# Reading a minibinder's interface, side chain by side chain

The target is a putative restriction endonuclease domain-containing protein from Cyanophyceae, possibly a single domain of it: MPLSTLKMPATATLTSDQFYDLCRANPQWQLERTAQGDLVVCDPTDEAIGRRKAHLLIQIGIWNERHQLGTVFDSSTSFHLPNGAARSPGLAWIHGERWNQLPLSERQNFPSLAPDFVMELISRKEDMAEVQAKMQEYADNGVQLGWLMNFCTRQVEVYRPGLHKQVLRQPNQLSGDPLLPGFVLKLSGFWY

The starting design is a 64-residue minibinder: MTEDERRRAFKARELRYQIRWLRRPRSPGERAGRRAVIERLINYPLPLNDPEVAAAFRAELRAA

In silico complex, binder last:
Amino acid sequence: MPLSTLKMPATATLTSDQFYDLCRANPQWQLERTAQGDLVVCDPTDEAIGRRKAHLLIQIGIWNERHQLGTVFDSSTSFHLPNGAARSPGLAWIHGERWNQLPLSERQNFPSLAPDFVMELISRKEDMAEVQAKMQEYADNGVQLGWLMNFCTRQVEVYRPGLHKQVLRQPNQLSGDPLLPGFVLKLSGFWY
Amino acid sequence: MTEDERRRAFKARELRYQIRWLRRPRSPGERAGRRAVIERLINYPLPLNDPEVAAAFRAELRAA
């Protein structure tokens, strides 16, 4: 099924804790909230996305273990953004100084902060506009670097705060510098 | 802490982090882009509805 958005009247919007409880009650769905308080129901991950996400997660995970600079999160973590949205990126990274200093009350259930880095993956044309808007929302909320791995066009879209997105056609690798120092994402065989 | 108090504290923490980012060497494009994001965060109305707080952060931004 395509993504669905449930309009939430102002008298029925959820608190952060209520949203977390709703997500826990519905583990078969990936749920998000818009800045307006509406609920987004996401389709389950298909094989093409799941396999590719695992490949990318392994690479950033190995880099992060070697450099000890931060914390990597998979798509099971939602983040409360300053604009009021709650989003679950395909993967995220947060600098360790920032994560370790986050008060416990801001970490309970879902963390309240914009990650430093996010990555999203899409394989369906009908998802492009919504995920591209979500990537721009990350940048507008202060995420320093975002990569959209677009398998419809076989391109990477690079998002940074206040800058026009960059589009790279079938790159063989991506540098995380300077935010992810020394990180090089290898993409050989990734597009096919 | 109420939901609104939590959201205000969160917004303030995020604003301070973004403004501190500007204190490091940055290209002119990176600096301009980050300033635009900070102005957007200051202007989000729902969790922060206090013009004195907004003015204080704008002053910090001008000084950065």
């Amino acid at each position: 099924m395509p993504l669905s958005t449930l309009k939430m009247p102002a008298t029925a919007t959820l608190t952060s804790d209520q949203f977390y409880d709703l997500c826990r009650a519905n583990p078969q769905w990936q749920l998000e909230r818009t800045a307006q308080g509406d609920l987004v129901v996401c389709d389950p991950t298909d094989e093409a996305i799941g396999r590719r996400k695992a490949h990318l997660l392994i690479q950033i995970g190995i880099w992060n273990e070697r450099h000890q600079l931060g914390t990597v999160f998979d798509s099971s973590t939602s983040f409360h953004l300053p604009n009021g949205a709650a989003r679950s990126p395909g993967l995220a990274w947060i600098h360790g100084e920032r994560w370790n200093q986050l008060p416990l009350s801001e970490r309970q259930n879902f963390p309240s902060l914009a990650p430093d880095f996010v990555m999203e993956l899409i394989s369906r044309k009908e998802d492009m506009a919504e995920v591209q808007a979500k990537m721009q929302e990350y940048a507008d909320n202060g995420v320093q670097l975002g990569w959209l791995m677009n398998f419809c066009t076989r391109q990477v879209e690079v998002y940074r705060p206040g800058l026009h997105k960059q589009v790279l056609r079938q790159p063989n690798q991506l540098s995380g510098d300077p935010l992810l120092p020394g990180f090089v994402l290898k993409l050989s065989g990734f597009w096919y | 802490m109420t939901e609104d108090e939590r959201r205000r504290a969160f917004k303030a923490r995020e604003l301070r982090y973004q403004i501190r980012w500007l204190r490091r060497p940055r290209s002119p494009g990176e600096r301009a882009g980050r300033r635009a994001v900070i102005e957007r965060l200051i202007n989000y109305p729902l969790p922060l509805n206090d013009p004195e707080v907004a003015a204080a952060f704008r002053a910090e931004l001008r000084a950065a």

The site consists largely of target loops. The binder's first helix lies across the target's H80, P82, S112 and L113 and meets its charged R98, E106 and D116. The second helix covers the target's D140, N141 and P161, and the loop after it reaches target N83.

Every structure and every effect on binding described here is computed, not measured. Substitutions are always in the binder, and each mutant is built from and compared with the current lead, the best design so far.

## The middle of the first helix

What happens with Q18→R + E30→A, given that Q18 rests on target G142 and hydrogen-bonds to its backbone, while E30, on the second helix, only grazes target R160? Predicted affinity falls sharply, and no reliable bound arrangement emerges. Arginine may be too long for a place so near the target's backbone, but the two effects cannot be separated here.

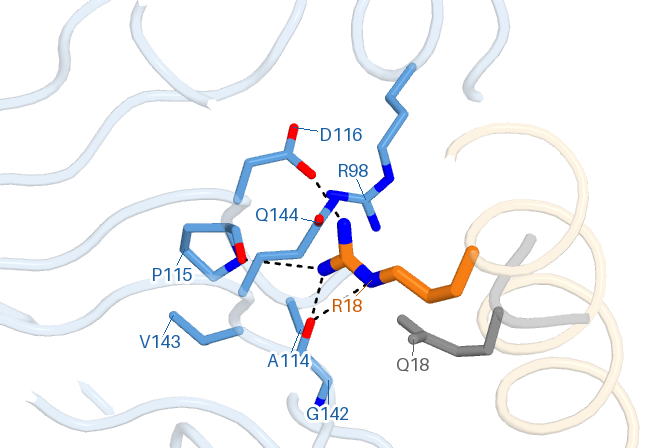
Q18→R beside target G142 and Q144, with the old side chain in gray, the new one in orange and target residues in blue. These views use one predicted model apiece and draw its polar contacts as dashes; the description keeps to bonds found in a majority of the models.

How does E14→Y fare, where the glutamate touches target P82 and L113, forms a salt bridge with R98 and bonds to the backbone of A114? It scores below the starting design. Tyrosine contacts target P82, A114 and N141 and bonds to the N141 backbone, but a neutral ring probably cannot make up for the lost charge pair.

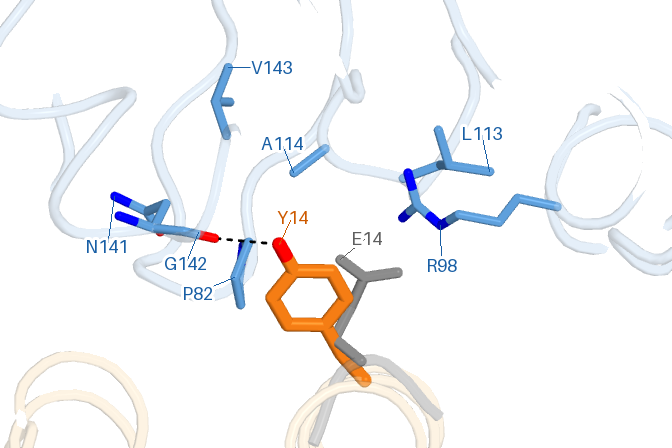
E14→Y among target P82, R98, A114 and N141.

What of Q18→R + L46→V, which changes the glutamine on target G142 along with a loop leucine that has no lasting contact? This mutant is predicted to bind far more weakly and cannot be placed with confidence. Both arginine mutants behave alike, casting suspicion on Q18→R, though neither tests it alone.

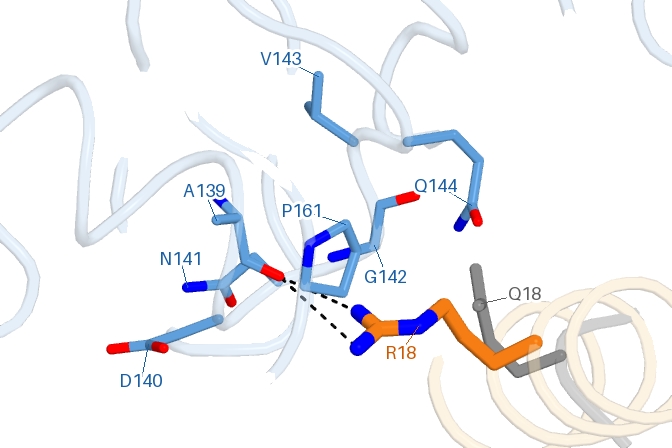
Q18→R near target N141, G142 and Q144.

## The second helix and the edge around target Q144

L41, on the second helix, lies against target P82 and N141, so what follows from L41→A + L46→V, again including the uninvolved loop leucine? Predicted affinity decreases steeply, leaving no dependable model of the complex. Alanine's methyl group may be too short to reach the target, although the valine could also contribute.

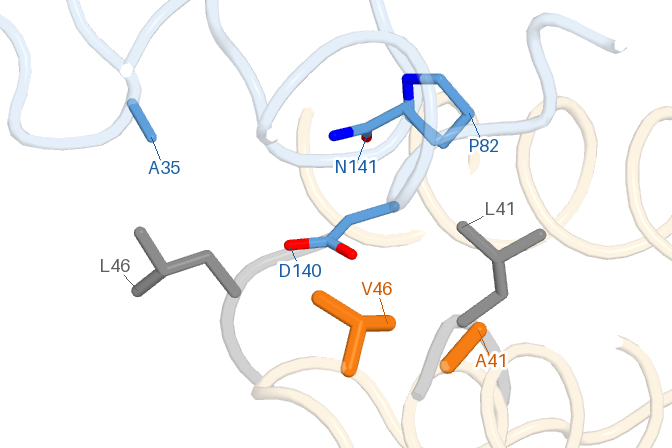
L41→A + L46→V with target P82, D140 and N141.

What does E30→A do alone, when the glutamate merely brushes target R160? It is predicted to impair binding. Alanine makes no steady contact, and the binder's E14 and Q18 lose their bonds to the target's backbone. Attraction to R160 may help position the binder even at a distance. The loss is smaller than with Q18→R added, further implicating that arginine.

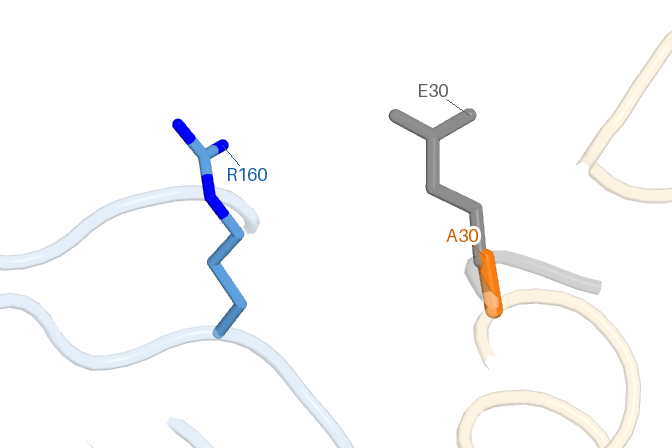
E30→A opposite target R160.

One turn along, R34 leans on target P161, so how does R34→L compare? It is predicted to improve binding and becomes the current lead. Leucine keeps the proline contact, and binder Q18 gains a hydrogen bond to target Q144. A nonpolar side chain plausibly suits the proline ring, and removing a positive charge near target R160 may also help.

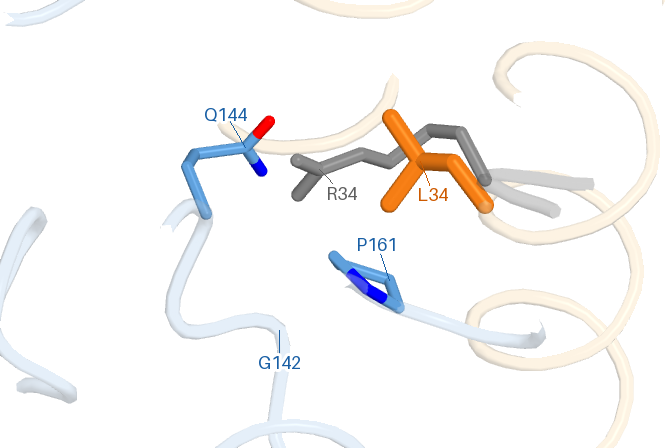
R34→L with target P161, G142 and Q144.

With L34 in place, W21 on the first helix touches target Q144 and L179. What comes of W21→L? Predicted affinity rises, and the current lead now carries both leucines. L21 stays against Q144 and gives up L179. The smaller side chain may fit this edge more easily, but the contacts alone do not explain the gain.

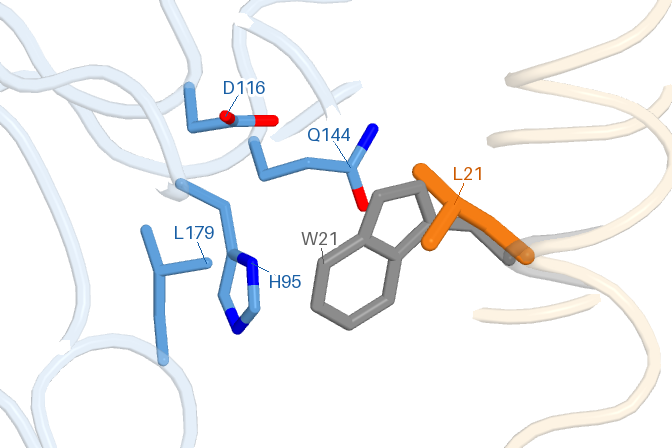
W21→L beside target Q144 and L179.

## Either side of target P82

F10, on the first helix, spreads over target H80, L81, P82, S112 and L113. Where does F10→V land? It scores about level with the current lead and is not kept. Valine touches only S112, while binder E3 gains contact with target S16. The ring's broad footprint apparently adds less than its size suggests.

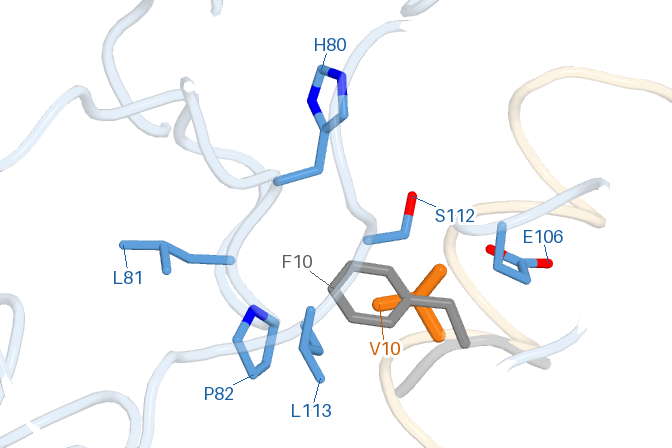
F10→V facing target H80, P82, S112 and L113.

And L41→Q + L46→V, with L41 now resting on target N141 and L46 still lacking a steady partner? The mutant is predicted to bind more tightly, and both substitutions join the current lead. Q41 keeps the N141 contact and hydrogen-bonds to the backbone of target D140, while V46 settles on target N83. Glutamine probably offers the reach that alanine lacks, plus a polar tip, but neither substitution can claim the gain alone.

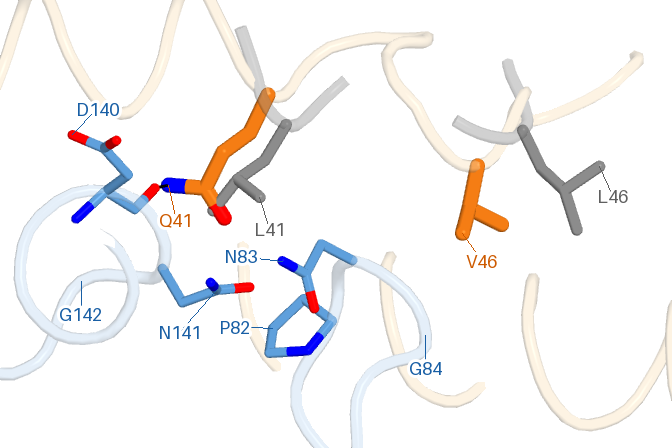
L41→Q + L46→V with target N83, D140 and N141.

## The polar center

Binder E14 still pairs with target R98, bonds to the A114 backbone and touches P82 and L113. What does E14→V bring? Predicted affinity falls a long way. Valine retains only P82, and the binder's Y17 and Q18 lose contacts too. A short nonpolar side chain can form neither the salt bridge nor the hydrogen bond, which likely loosens its neighbors.

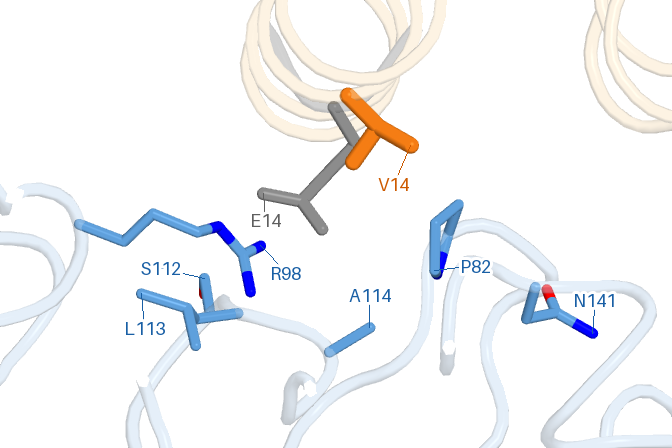
E14→V among target P82, R98, L113 and A114.

How does E14→Y, replacing that same R98-paired glutamate, behave in the current lead? It scores far below it. Tyrosine lies on target P82 and A114, and both it and binder Q41 bond to the backbone of target N141, while binder Q18 loses its hold on N141 and G142. With small and large replacements both disfavored, the carboxylate seems to be what matters.

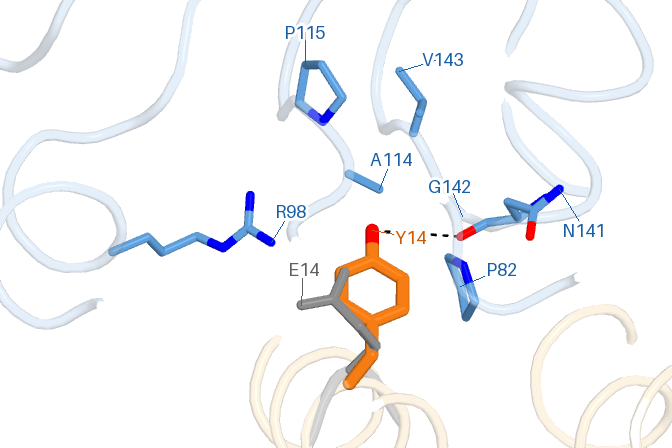
E14→Y near target P82, R98, A114 and N141.

Binder Q18 now bonds to the backbone of target N141 and touches G142, and binder L21 meets target Q144. What about Q18→Y + L21→T? The pair is predicted to impair binding severely. The binder shifts: Y18 bonds to the backbone of target V72, T21 has no stable partner, and E3 leaves target T15 and S16. The ring may not fit where glutamine sits, though threonine, a poorer helix former than leucine, may share the blame.

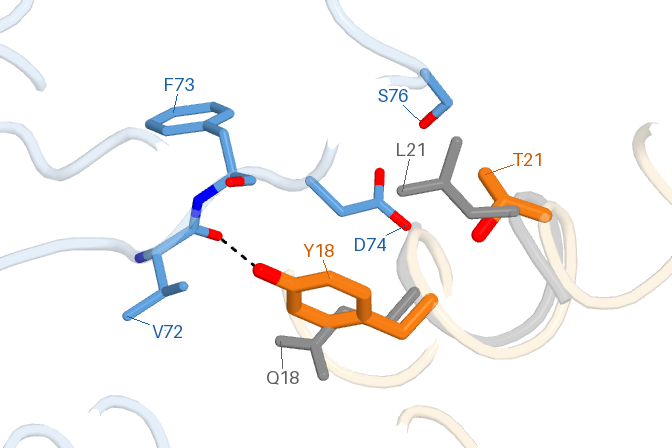
Q18→Y + L21→T near target V72, F73 and D74, with the old binder overlaid on the new pose.

## The second helix along target D140 and P161

Binder G33 skims target P161 and G162, while Q41 bonds to the backbone of target D140 and touches N141. What is the effect of G33→R + Q41→S? Predicted affinity decreases greatly. R33 reaches target L163, but S41 holds nothing steadily. Also lost are the current lead's hydrogen bond from R26 to target Q144 and its salt bridge from E30 to target R160. Serine, like alanine, may be too short, or the arginine may disturb its surroundings.

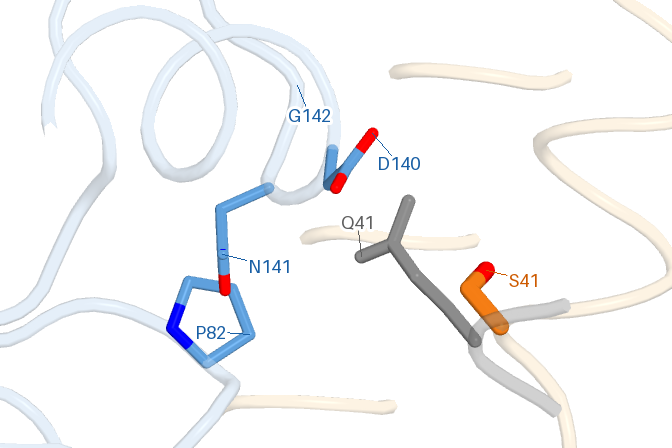
Q41→S beside target D140 and N141.

## The aromatic face of the first helix

What does F10→L do to the ring's patch of target H80, L81, P82, S112 and L113? Predicted affinity hardly moves, and F10 stays. Leucine covers H80, P82 and S112, while binder Q41 loses its bond to target D140. Partial nonpolar coverage appears sufficient here.

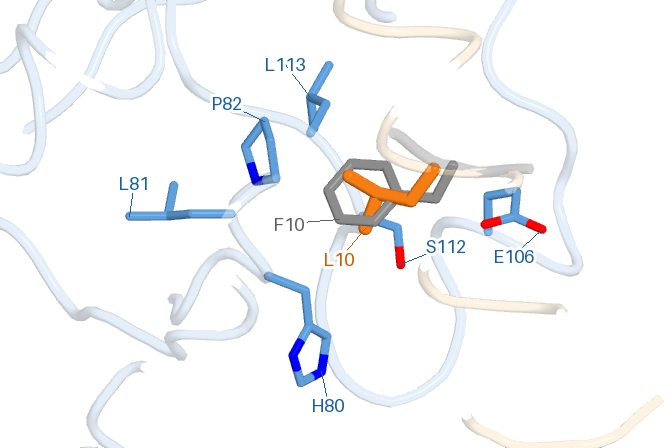
F10→L facing target H80, P82 and S112.

How about F10→Y + E30→A, which alters the ring on that patch and the glutamate paired with target R160? The mutant scores below the current lead. Y10 touches target H80 and S112, and A30 only grazes target L163. Binder R6 gains a salt bridge to target D17, but binder R26 loses its bond to target Q144. Since E30→A alone lowers predicted affinity in the starting design, it is the likelier cause, though tyrosine is not tested separately.

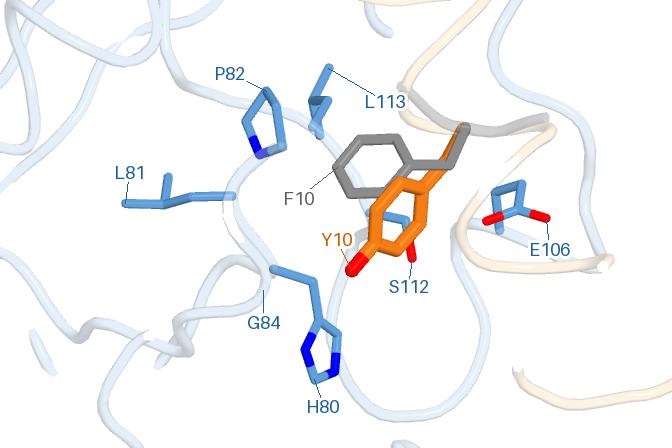
F10→Y with target H80, P82 and S112.

Binder Y17 lies against target R98 and D116 and hydrogen-bonds to the latter, while G33 scarcely meets target P161 and G162. What results from Y17→I + G33→K? The mutant is predicted to bind much more weakly, with no trustworthy placement on the target. Isoleucine lacks both the flat ring and the hydroxyl, which could explain the loss. So could the lysine, since the other mutant with a long basic residue at position 33 also fares badly.

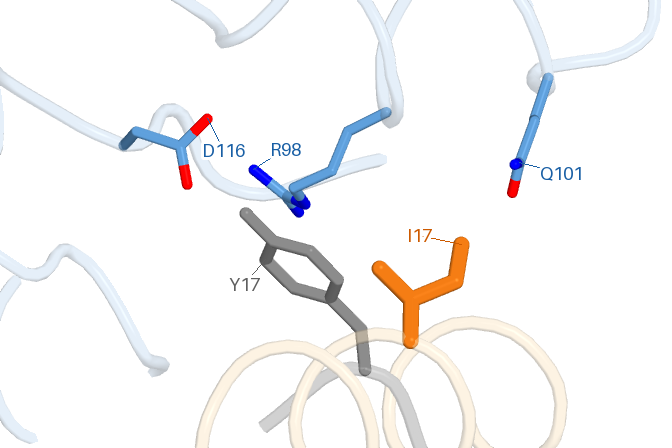
Y17→I beside target R98, Q101 and D116.

With Q41 and V46 now present, how does F10→V fare on the patch around target H80, P82 and L113? Predicted binding is essentially unchanged, and the current lead keeps its phenylalanine. Valine again touches only target S112, while binder R13 picks up target L102. Small adjustments nearby may offset the lost packing.

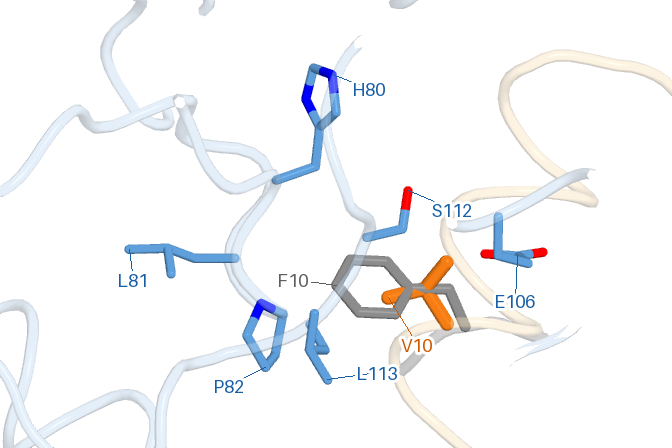
F10→V among target H80, P82, S112 and L113.

## The interface as a whole

The best design carries W21→L + R34→L + L41→Q + L46→V. Its interface is confidently modelled, and its predicted affinity is far above that of the start.

Its sequence is: MTEDERRRAFKARELRYQIRLLRRPRSPGERAGLRAVIERQINYPVPLNDPEVAAAFRAELRAA

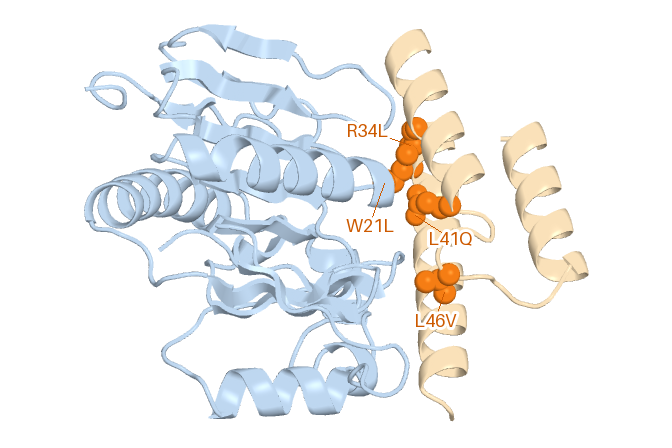
The final complex, with the target in pale blue, the binder in pale orange and the side chains that differ from the start as orange spheres.

What, then, does this target want from a binder? At the center, the predictions favor glutamate at binder position 14, paired with target R98. They also favor glutamine at 18 against the backbone of target N141 and G142, and tyrosine at 17 on target D116, although those two preferences rest on double mutants.

Around that center, they favor leucine at 21 beside target Q144, an acid at 30 facing target R160, and leucine at 34 on target P161. Glutamine at 41, reaching target D140, is favored together with valine at 46 on target N83. Position 10 accepts phenylalanine, leucine or valine about equally.

The predictions argue against giving up the acid at 14 or 30. With less certainty, they also disfavor arginine or tyrosine at 18, very short side chains at 41, and long basic ones at 33.